Recognition of a CRM domain-containing protein by an antibody Fv

The target, a CRM domain-containing protein, had this sequence: MIKQANIQLGKNGITENFIKTLQDHFKNHGSVRISVLKSAGHDKSKVKEYTNEIIDKLGKRYTAKAIGFVIVIKKWRKNVR

The starting Fv was: VH: QVQLVQSGAEVKKPGASVKVSCKASGYTFTNVYMHWVRQAPGQGLEWMGRINIGDDYTKYAPRLQDRVTMTRDTSTSTVYMELSSLRSEDTAVYYCARGEHYYSNDLPYWGQGTTVTVSS VL: DVVMTQSPLSLPVTLGQPASISCKSSQSLKKVDGTIALNWFQQRPGQSPRRLIYEGSNRDSGVPDRFSGSGSGTDFTLKISRVEAEDVGVYYCMQYVGTISTFGQGTRLEIK

Here is the predicted structure of the unmutated complex.
Amino acid sequence: MIKQANIQLGKNGITENFIKTLQDHFKNHGSVRISVLKSAGHDKSKVKEYTNEIIDKLGKRYTAKAIGFVIVIKKWRKNVR
Amino acid sequence: QVQLVQSGAEVKKPGASVKVSCKASGYTFTNVYMHWVRQAPGQGLEWMGRINIGDDYTKYAPRLQDRVTMTRDTSTSTVYMELSSLRSEDTAVYYCARGEHYYSNDLPYWGQGTTVTVSS
Amino acid sequence: DVVMTQSPLSLPVTLGQPASISCKSSQSLKKVDGTIALNWFQQRPGQSPRRLIYEGSNRDSGVPDRFSGSGSGTDFTLKISRVEAEDVGVYYCMQYVGTISTFGQGTRLEIK
Repeated sequence: MIKQANIQLGKNGITENFIKTLQDHFKNHGSVRISVLKSAGHDKSKVKEYTNEIIDKLGKRYTAKAIGFVIVIKKWRKNVR
Repeated sequence: QVQLVQSGAEVKKPGASVKVSCKASGYTFTNVYMHWVRQAPGQGLEWMGRINIGDDYTKYAPRLQDRVTMTRDTSTSTVYMELSSLRSEDTAVYYCARGEHYYSNDLPYWGQGTTVTVSS
Repeated sequence: DVVMTQSPLSLPVTLGQPASISCKSSQSLKKVDGTIALNWFQQRPGQSPRRLIYEGSNRDSGVPDRFSGSGSGTDFTLKISRVEAEDVGVYYCMQYVGTISTFGQGTRLEIK
């Protein structure tokens, strides 16, 4: 059973390194939970922006949902997008 | 079947604004992007931007960012594109287009187009 | 922004002969999950664009098998093995690798 990974999104936002970190976590996990820290922008419009940017960069095998200041990304065996 | 039906042709004067609607019918996901693409007479396709129907997040082409606004009304399955400070070079056919799946950007579904003419 | 460059911009072709259209991107169109974020569209005179090829090489439903897409990275090709009169129109590539999409300039295919 693959556990959910937990990571934080801080002041630097969605960087190349952050996307690489996501890719690395998906090597061993089917789901990643991202906590959006206050330093990244504590407001729902920033969370929407981050959510949309991440799913664009990851591709069709991933879905994302935002609940409050948490973004949950799931990787699927088939393209869902 | 997904169908995208756009509002009718418009004639505007320079400096005015235009608001074009795109109504989706058939099966419609709330977690999709609706895109707008325009085509000036005799010219190629220009992507204007998109709106996430689920959360109203928008992304616009940099050239148009200051003048374009996209909105949605989920209760009527309608998306709107408004372009302000119109110029003659904004004369074009405006298309809405939609992806097939969650947050898809590959645009299998296109509206019939809306002609906007900007003249004095 | 990702720049998409098509060649040729005008392509006169004899009926029954092959046609080839090139599309080059200023950066890779490969997404994290390995999919190619490149589509081809056909626009016949007076009509809305129609998707022909998605994800670089997959034919859309109802598209004749004389159309094929290929390529990877930054270089992509649309081929028509045997041009028919109904193929007249303008062909566009489009990238969607990030949040901003861009089209190539278009290639006008005509029967000579």

The site centred on a target helix carrying Lys48, Asn52, Ile55 and Asp56, and extended to the Lys60 loop, the Thr63 strand and the terminal Arg81. VH CDR-H1 and CDR-H2 faced the helix, CDR-H3 reached the strand and terminus, and VL lay around the helix end and loop. Numbering is sequential along each chain, and binder residues are marked VH or VL. All structures, gains, losses and neutral effects described here were computed rather than measured. Each design was built on the best so far, the incumbent, and compared with it.

Engineered into the starting Fv, VH p.Asp55Trp roughly preserved predicted binding. In CDR-H2, the aspartate had hydrogen-bonded with target Lys48 and Asn52. Tryptophan instead rested against these residues and target Thr51, while the salt bridge from VH Asp56 to target Lys48 disappeared. Added packing may have offset the lost polar contacts. The edit was not kept.

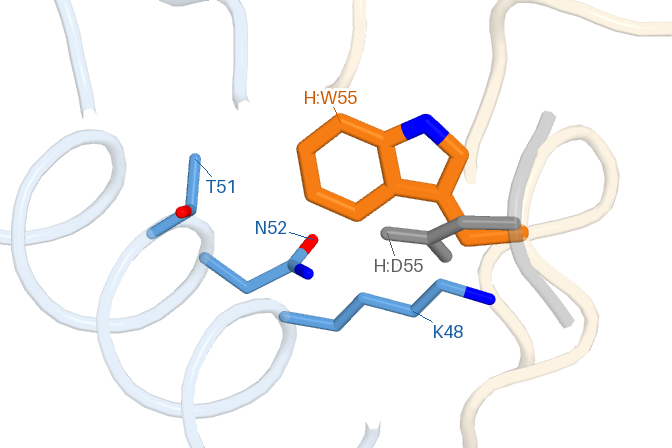
VH p.Asp55Trp, with the old side chain in gray, the new one in orange, and target Lys48, Thr51 and Asn52 in blue. Each close-up shows one of several predicted models, with close polar atoms joined by dashes; the text goes by what most predictions agree on, which may be fewer bonds.

Against the target, VH p.Tyr33Trp + VL p.Val97Leu + VL p.Gly98Thr made for a worse predicted binder and was dropped. The CDR-H1 tyrosine had hydrogen-bonded to target Asn52, and both CDR-L3 residues had grazed target Asp56. Larger side chains may have crowded the helix, but the variant could not be placed reliably, and no single edit could be blamed.

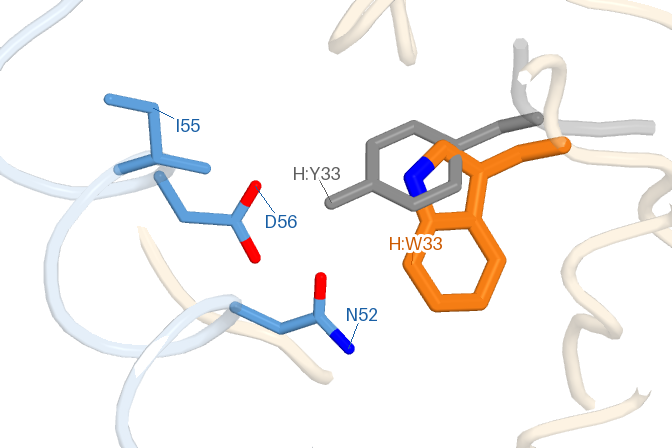
VH p.Tyr33Trp with target Asn52, Ile55 and Asp56.

The modelled affinity of VH p.Tyr57Val + VL p.Gly98Ile + VL p.Thr99Ile was lower than that of the incumbent, which remained. The CDR-H2 tyrosine had covered target Lys48, Glu49 and Asn52, a span valine would probably struggle to match. The CDR-L3 edits, near target Glu53 and Asp56, may also have contributed, and the new binding geometry was uncertain.

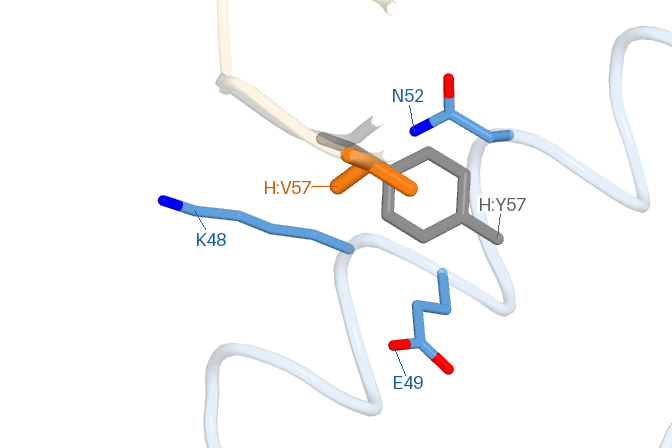
VH p.Tyr57Val with target Lys48, Glu49 and Asn52.

Predicted affinity for VH p.Asp55Gln was essentially unaltered, and the edit was left behind. Glutamine kept the backbone hydrogen bond to target Lys48 and the hydrogen bond to target Asn52, suggesting that this position did not need a negative charge.

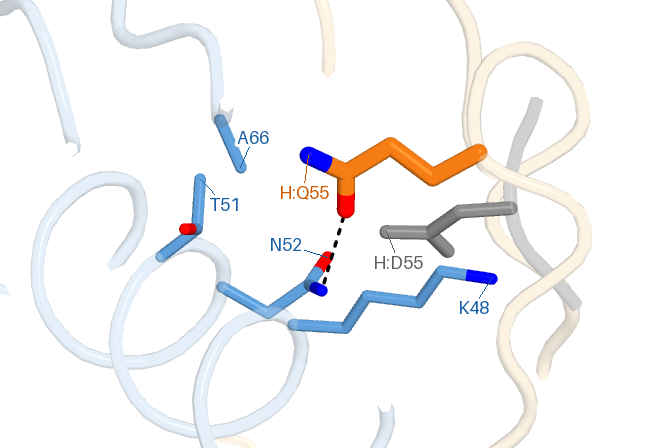
VH p.Asp55Gln with target Lys48, Thr51, Asn52 and Ala66.

Introduced into the incumbent, VH p.Tyr102Gly + VH p.Tyr103Ile + VL p.Asp33Ser loosened predicted binding and was discarded. The CDR-H3 tyrosines had lain against target Thr63 and Ile55, and the CDR-L1 aspartate had engaged the target backbone around Lys60. Losing the aromatic surface was a plausible cause, although the edits came together and gave no dependable model of the complex.

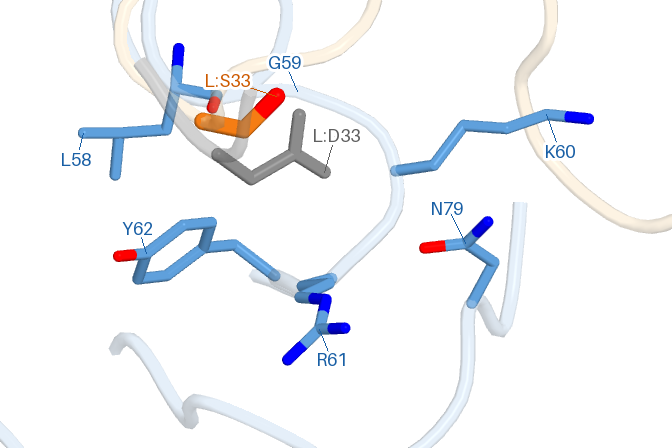
VL p.Asp33Ser, laid onto the earlier pose, with target Leu58 to Tyr62 and Asn79.

VL p.Thr99Ile alone made for a practically unchanged binder in the prediction and was not adopted. Isoleucine met target Glu53 and Asp56 as threonine had, so the hydroxyl appeared dispensable. The earlier loss involving this edit therefore probably depended on its companions.

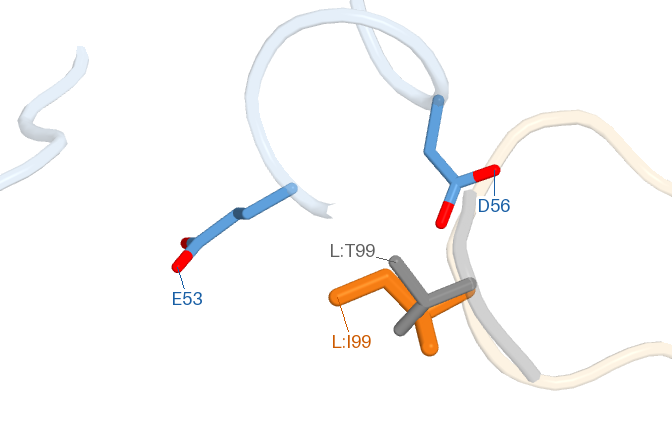
VL p.Thr99Ile with target Glu53 and Asp56.

Compared with the incumbent, the VL p.Gly56Ala variant had about the same computed affinity and did not replace it. Neither residue at this CDR-L2 position made persistent contact with the target.

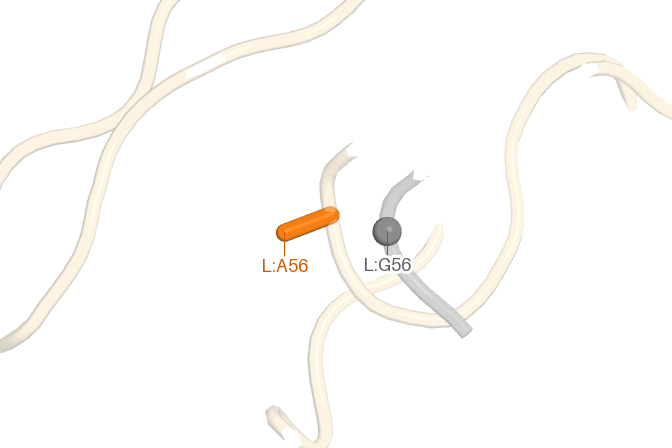
VL p.Gly56Ala, with no target residue near enough to draw.

Expected affinity for VH p.Asp55Asn + VH p.Tyr57Asn + VL p.Val32Tyr was severely compromised, and the incumbent stood. The VH Tyr57 ring was again removed from the target helix, while a bulky ring replaced the CDR-L1 valine that had nestled against target Gln23, Lys57 and Leu58. Either could have hurt, but without a trustworthy structure or separate edits the cause stayed open.

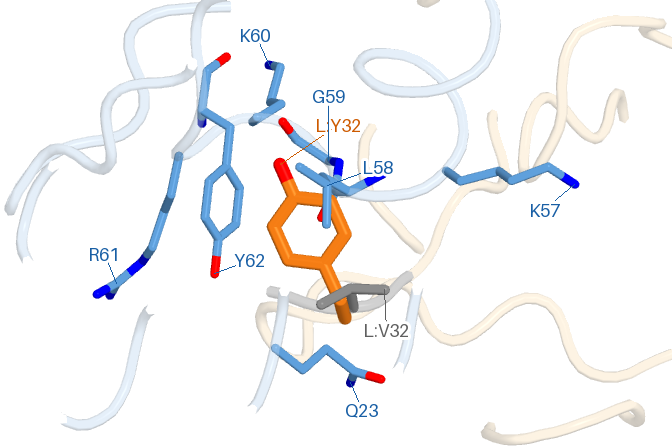
VL p.Val32Tyr, laid onto the earlier pose, with target Gln23 and Lys57 to Tyr62.

Built into the incumbent, VL p.Asp33Gly largely preserved predicted binding and was not retained. The aspartate had hydrogen-bonded to the backbone of target Leu58, Lys60 and Arg61, whereas glycine only brushed target Gln23. Those bonds may have contributed little overall, as often happens when water can satisfy the same groups.

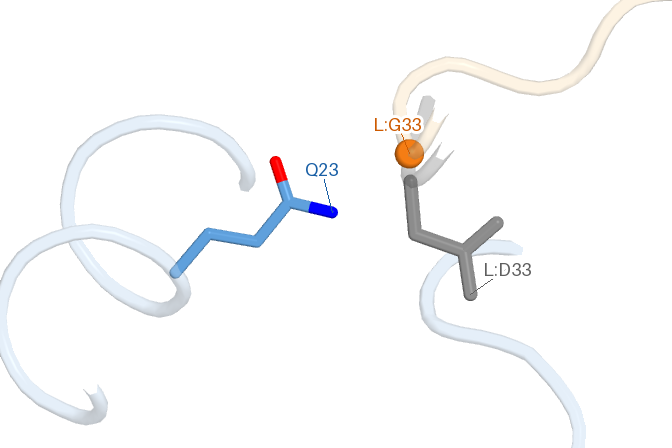
VL p.Asp33Gly with target Gln23, the old binder laid onto the new pose.

Against the target, VH p.His101Glu made for a far better predicted binder, which became the incumbent. The CDR-H3 histidine had leaned on target Arg81, but glutamate found no lasting partner, so a salt bridge did not explain the gain. The Fv shifted, bringing VH Asn31 onto target Thr63 and VH Tyr102 onto target Arg61, while CDR-H3 gave up its backbone hydrogen bonds to target Arg81. Removing histidine may have allowed a more favorable seating.

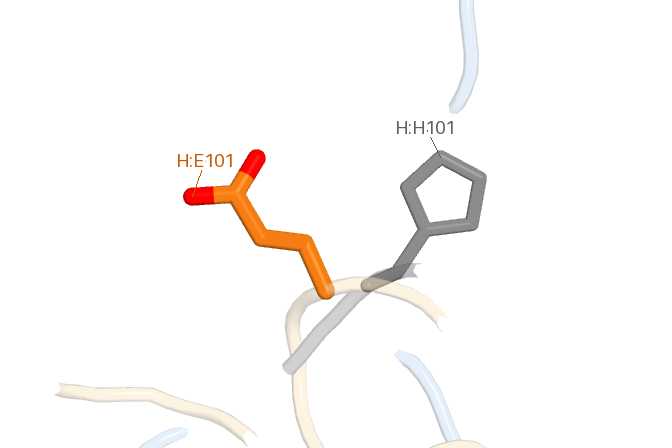
VH p.His101Glu, the old binder laid onto the new pose, with no target residue near enough to draw.

The VH p.Glu101Gly variant's computed affinity was higher than the new incumbent's, and it was carried forward. Glycine only skimmed target Val80 and Arg81, but the Fv moved again. The recently gained contacts with target Thr63 and Arg61 gave way, VH Tyr33 recovered its hydrogen bond to target Asn52, and VH Tyr102 bonded to the backbone of target Ala64. Glycine's small size or flexibility probably helped its neighbours settle.

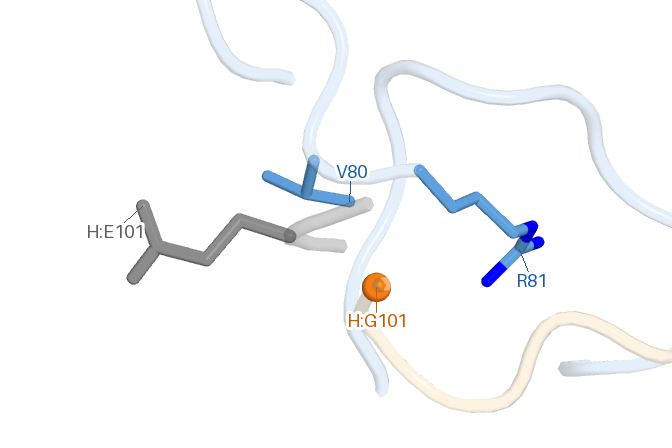
VH p.Glu101Gly with target Val80 and Arg81.

Predicted affinity for VH p.Asn52Asp + VH p.Asp55Met + VL p.Gly56Ala was improved, and all three edits entered the incumbent. VH Asp52 held target Asn52 as the asparagine had. VH Met55 gave up a hydrogen bond to that residue and lay along target Lys48 and Thr51, whose aliphatic portions suit a flexible nonpolar chain. VH Tyr33 also engaged target Asp56. VL Ala56 still lacked stable contact and had been neutral alone, making the CDR-H2 pair the likelier source of the gain.

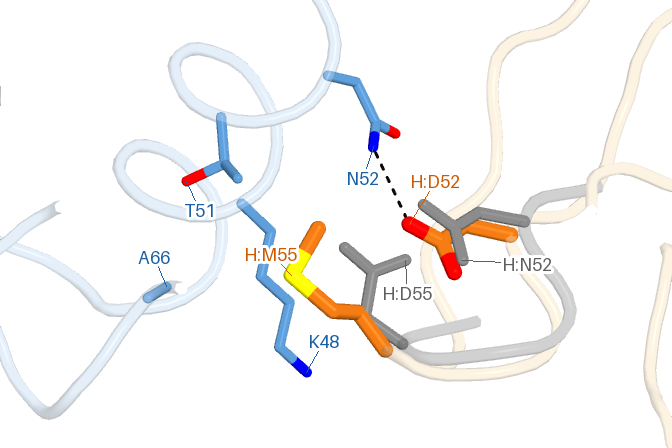
VH p.Asp55Met + VH p.Asn52Asp with target Lys48, Thr51, Asn52 and Ala66.

Engineered into that incumbent, VH p.Tyr103Arg loosened predicted binding and was rejected. Arginine still touched target Ile55 and added a hydrogen bond to the backbone of target Ala64, but VH Tyr102 lost its backbone pairing with target Val80. An aromatic ring probably suited the nonpolar isoleucine better than a charged chain did.

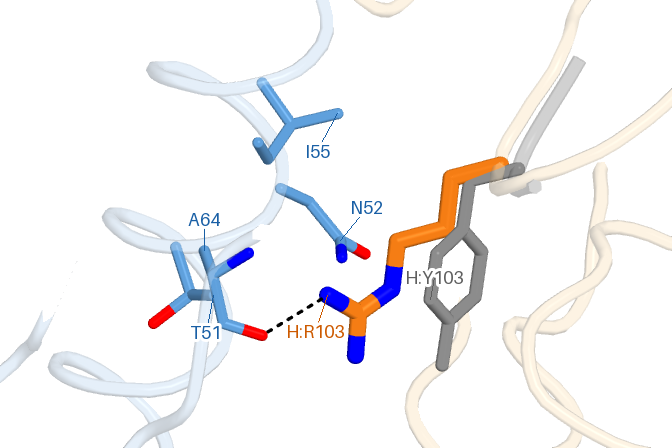
VH p.Tyr103Arg with target Thr51, Asn52, Ile55 and Ala64.

The reversion VH p.Met55Asp made for a far worse predicted binder, so methionine stayed. VH Asp55 and Asp52 both formed salt bridges with target Lys48, yet the packing against target Thr51 vanished, VH Asp52 lost its hydrogen bond to target Asn52, and VH Tyr33 released target Asp56. Aspartate had earlier matched glutamine and tryptophan here, when VH position 52 was neutral. The penalty may therefore have reflected the clustering of acids at VH positions 52, 55 and 56.

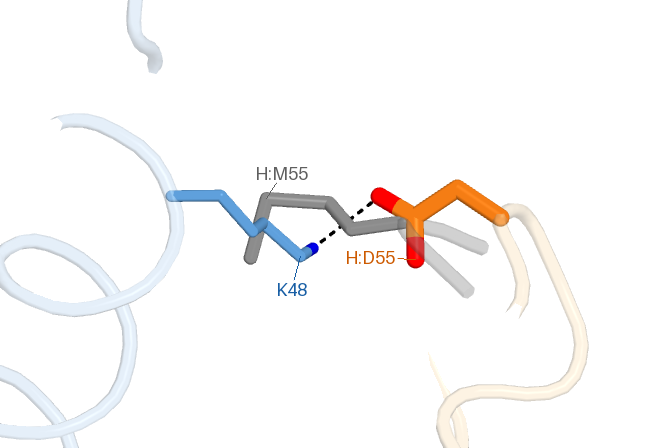
VH p.Met55Asp with target Lys48, the old binder laid onto the new pose.

The VH p.Glu100Asp variant's modelled affinity was about the same as the incumbent's, and the edit was not taken up. Both acids made only glancing contact with target Arg81, so side-chain length seemed to matter little at this CDR-H3 position.

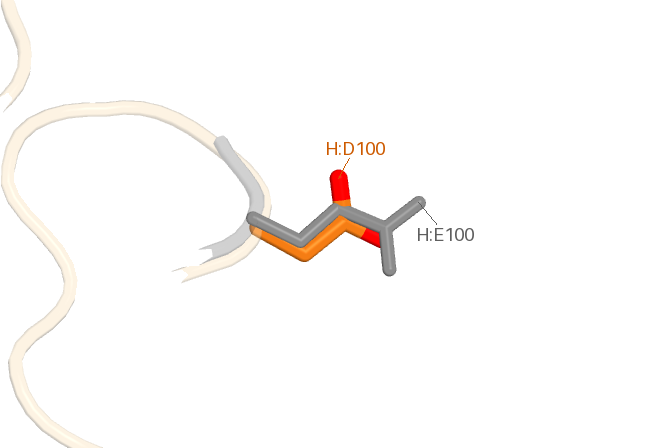
VH p.Glu100Asp, with no target residue near enough to draw.

The best design overall carried VH p.Asn52Asp + VH p.Asp55Met + VH p.His101Gly + VL p.Gly56Ala. It was predicted to bind far better than the starting Fv, with a confidently modelled interface.

Its sequence was: VH: QVQLVQSGAEVKKPGASVKVSCKASGYTFTNVYMHWVRQAPGQGLEWMGRIDIGMDYTKYAPRLQDRVTMTRDTSTSTVYMELSSLRSEDTAVYYCARGEGYYSNDLPYWGQGTTVTVSS VL: DVVMTQSPLSLPVTLGQPASISCKSSQSLKKVDGTIALNWFQQRPGQSPRRLIYEASNRDSGVPDRFSGSGSGTDFTLKISRVEAEDVGVYYCMQYVGTISTFGQGTRLEIK

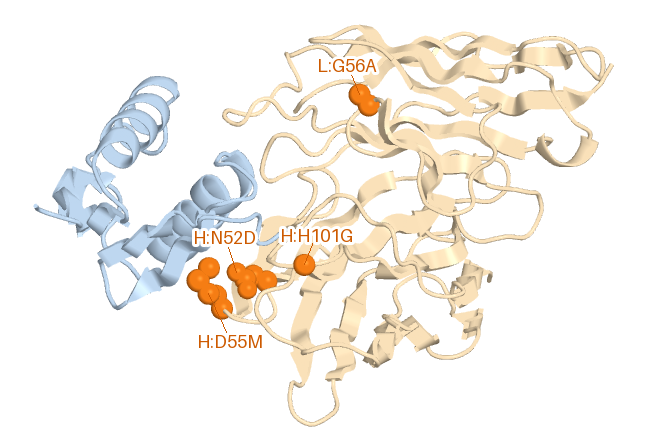
The final complex, with the target in pale blue, the binder in pale orange and the side chains that differ from the start as orange spheres.

Overall, the predictions favored polar partners for the middle of the target helix: VH Tyr33 and Asp52 for target Asn52, and VH Tyr33, Arg50 and Asn105 for target Asp56. Around these they favored aromatic or nonpolar cover, with VH Met55 on target Lys48 and Thr51, VH Tyr57 on target Lys48 and Glu49, VH Tyr102 on target Ile55, Thr63 and Val80, and VH Tyr103 on target Ile55. Glycine served best of the residues tried at VH position 101. At the edge, VL Val32 met target Ile19 and Gln23 and VL Glu55 paired with target Lys60, while VL positions 33, 56 and 99 tolerated their single edits.

The predictions disfavored histidine at VH position 101, arginine at VH position 103, and aspartate at VH position 55 alongside VH Asp52, despite the salt bridges it brought. Less certainly, because the evidence came from combined edits, they also argued against replacing VH Tyr33, Tyr57 or Tyr102, or enlarging VL Val32.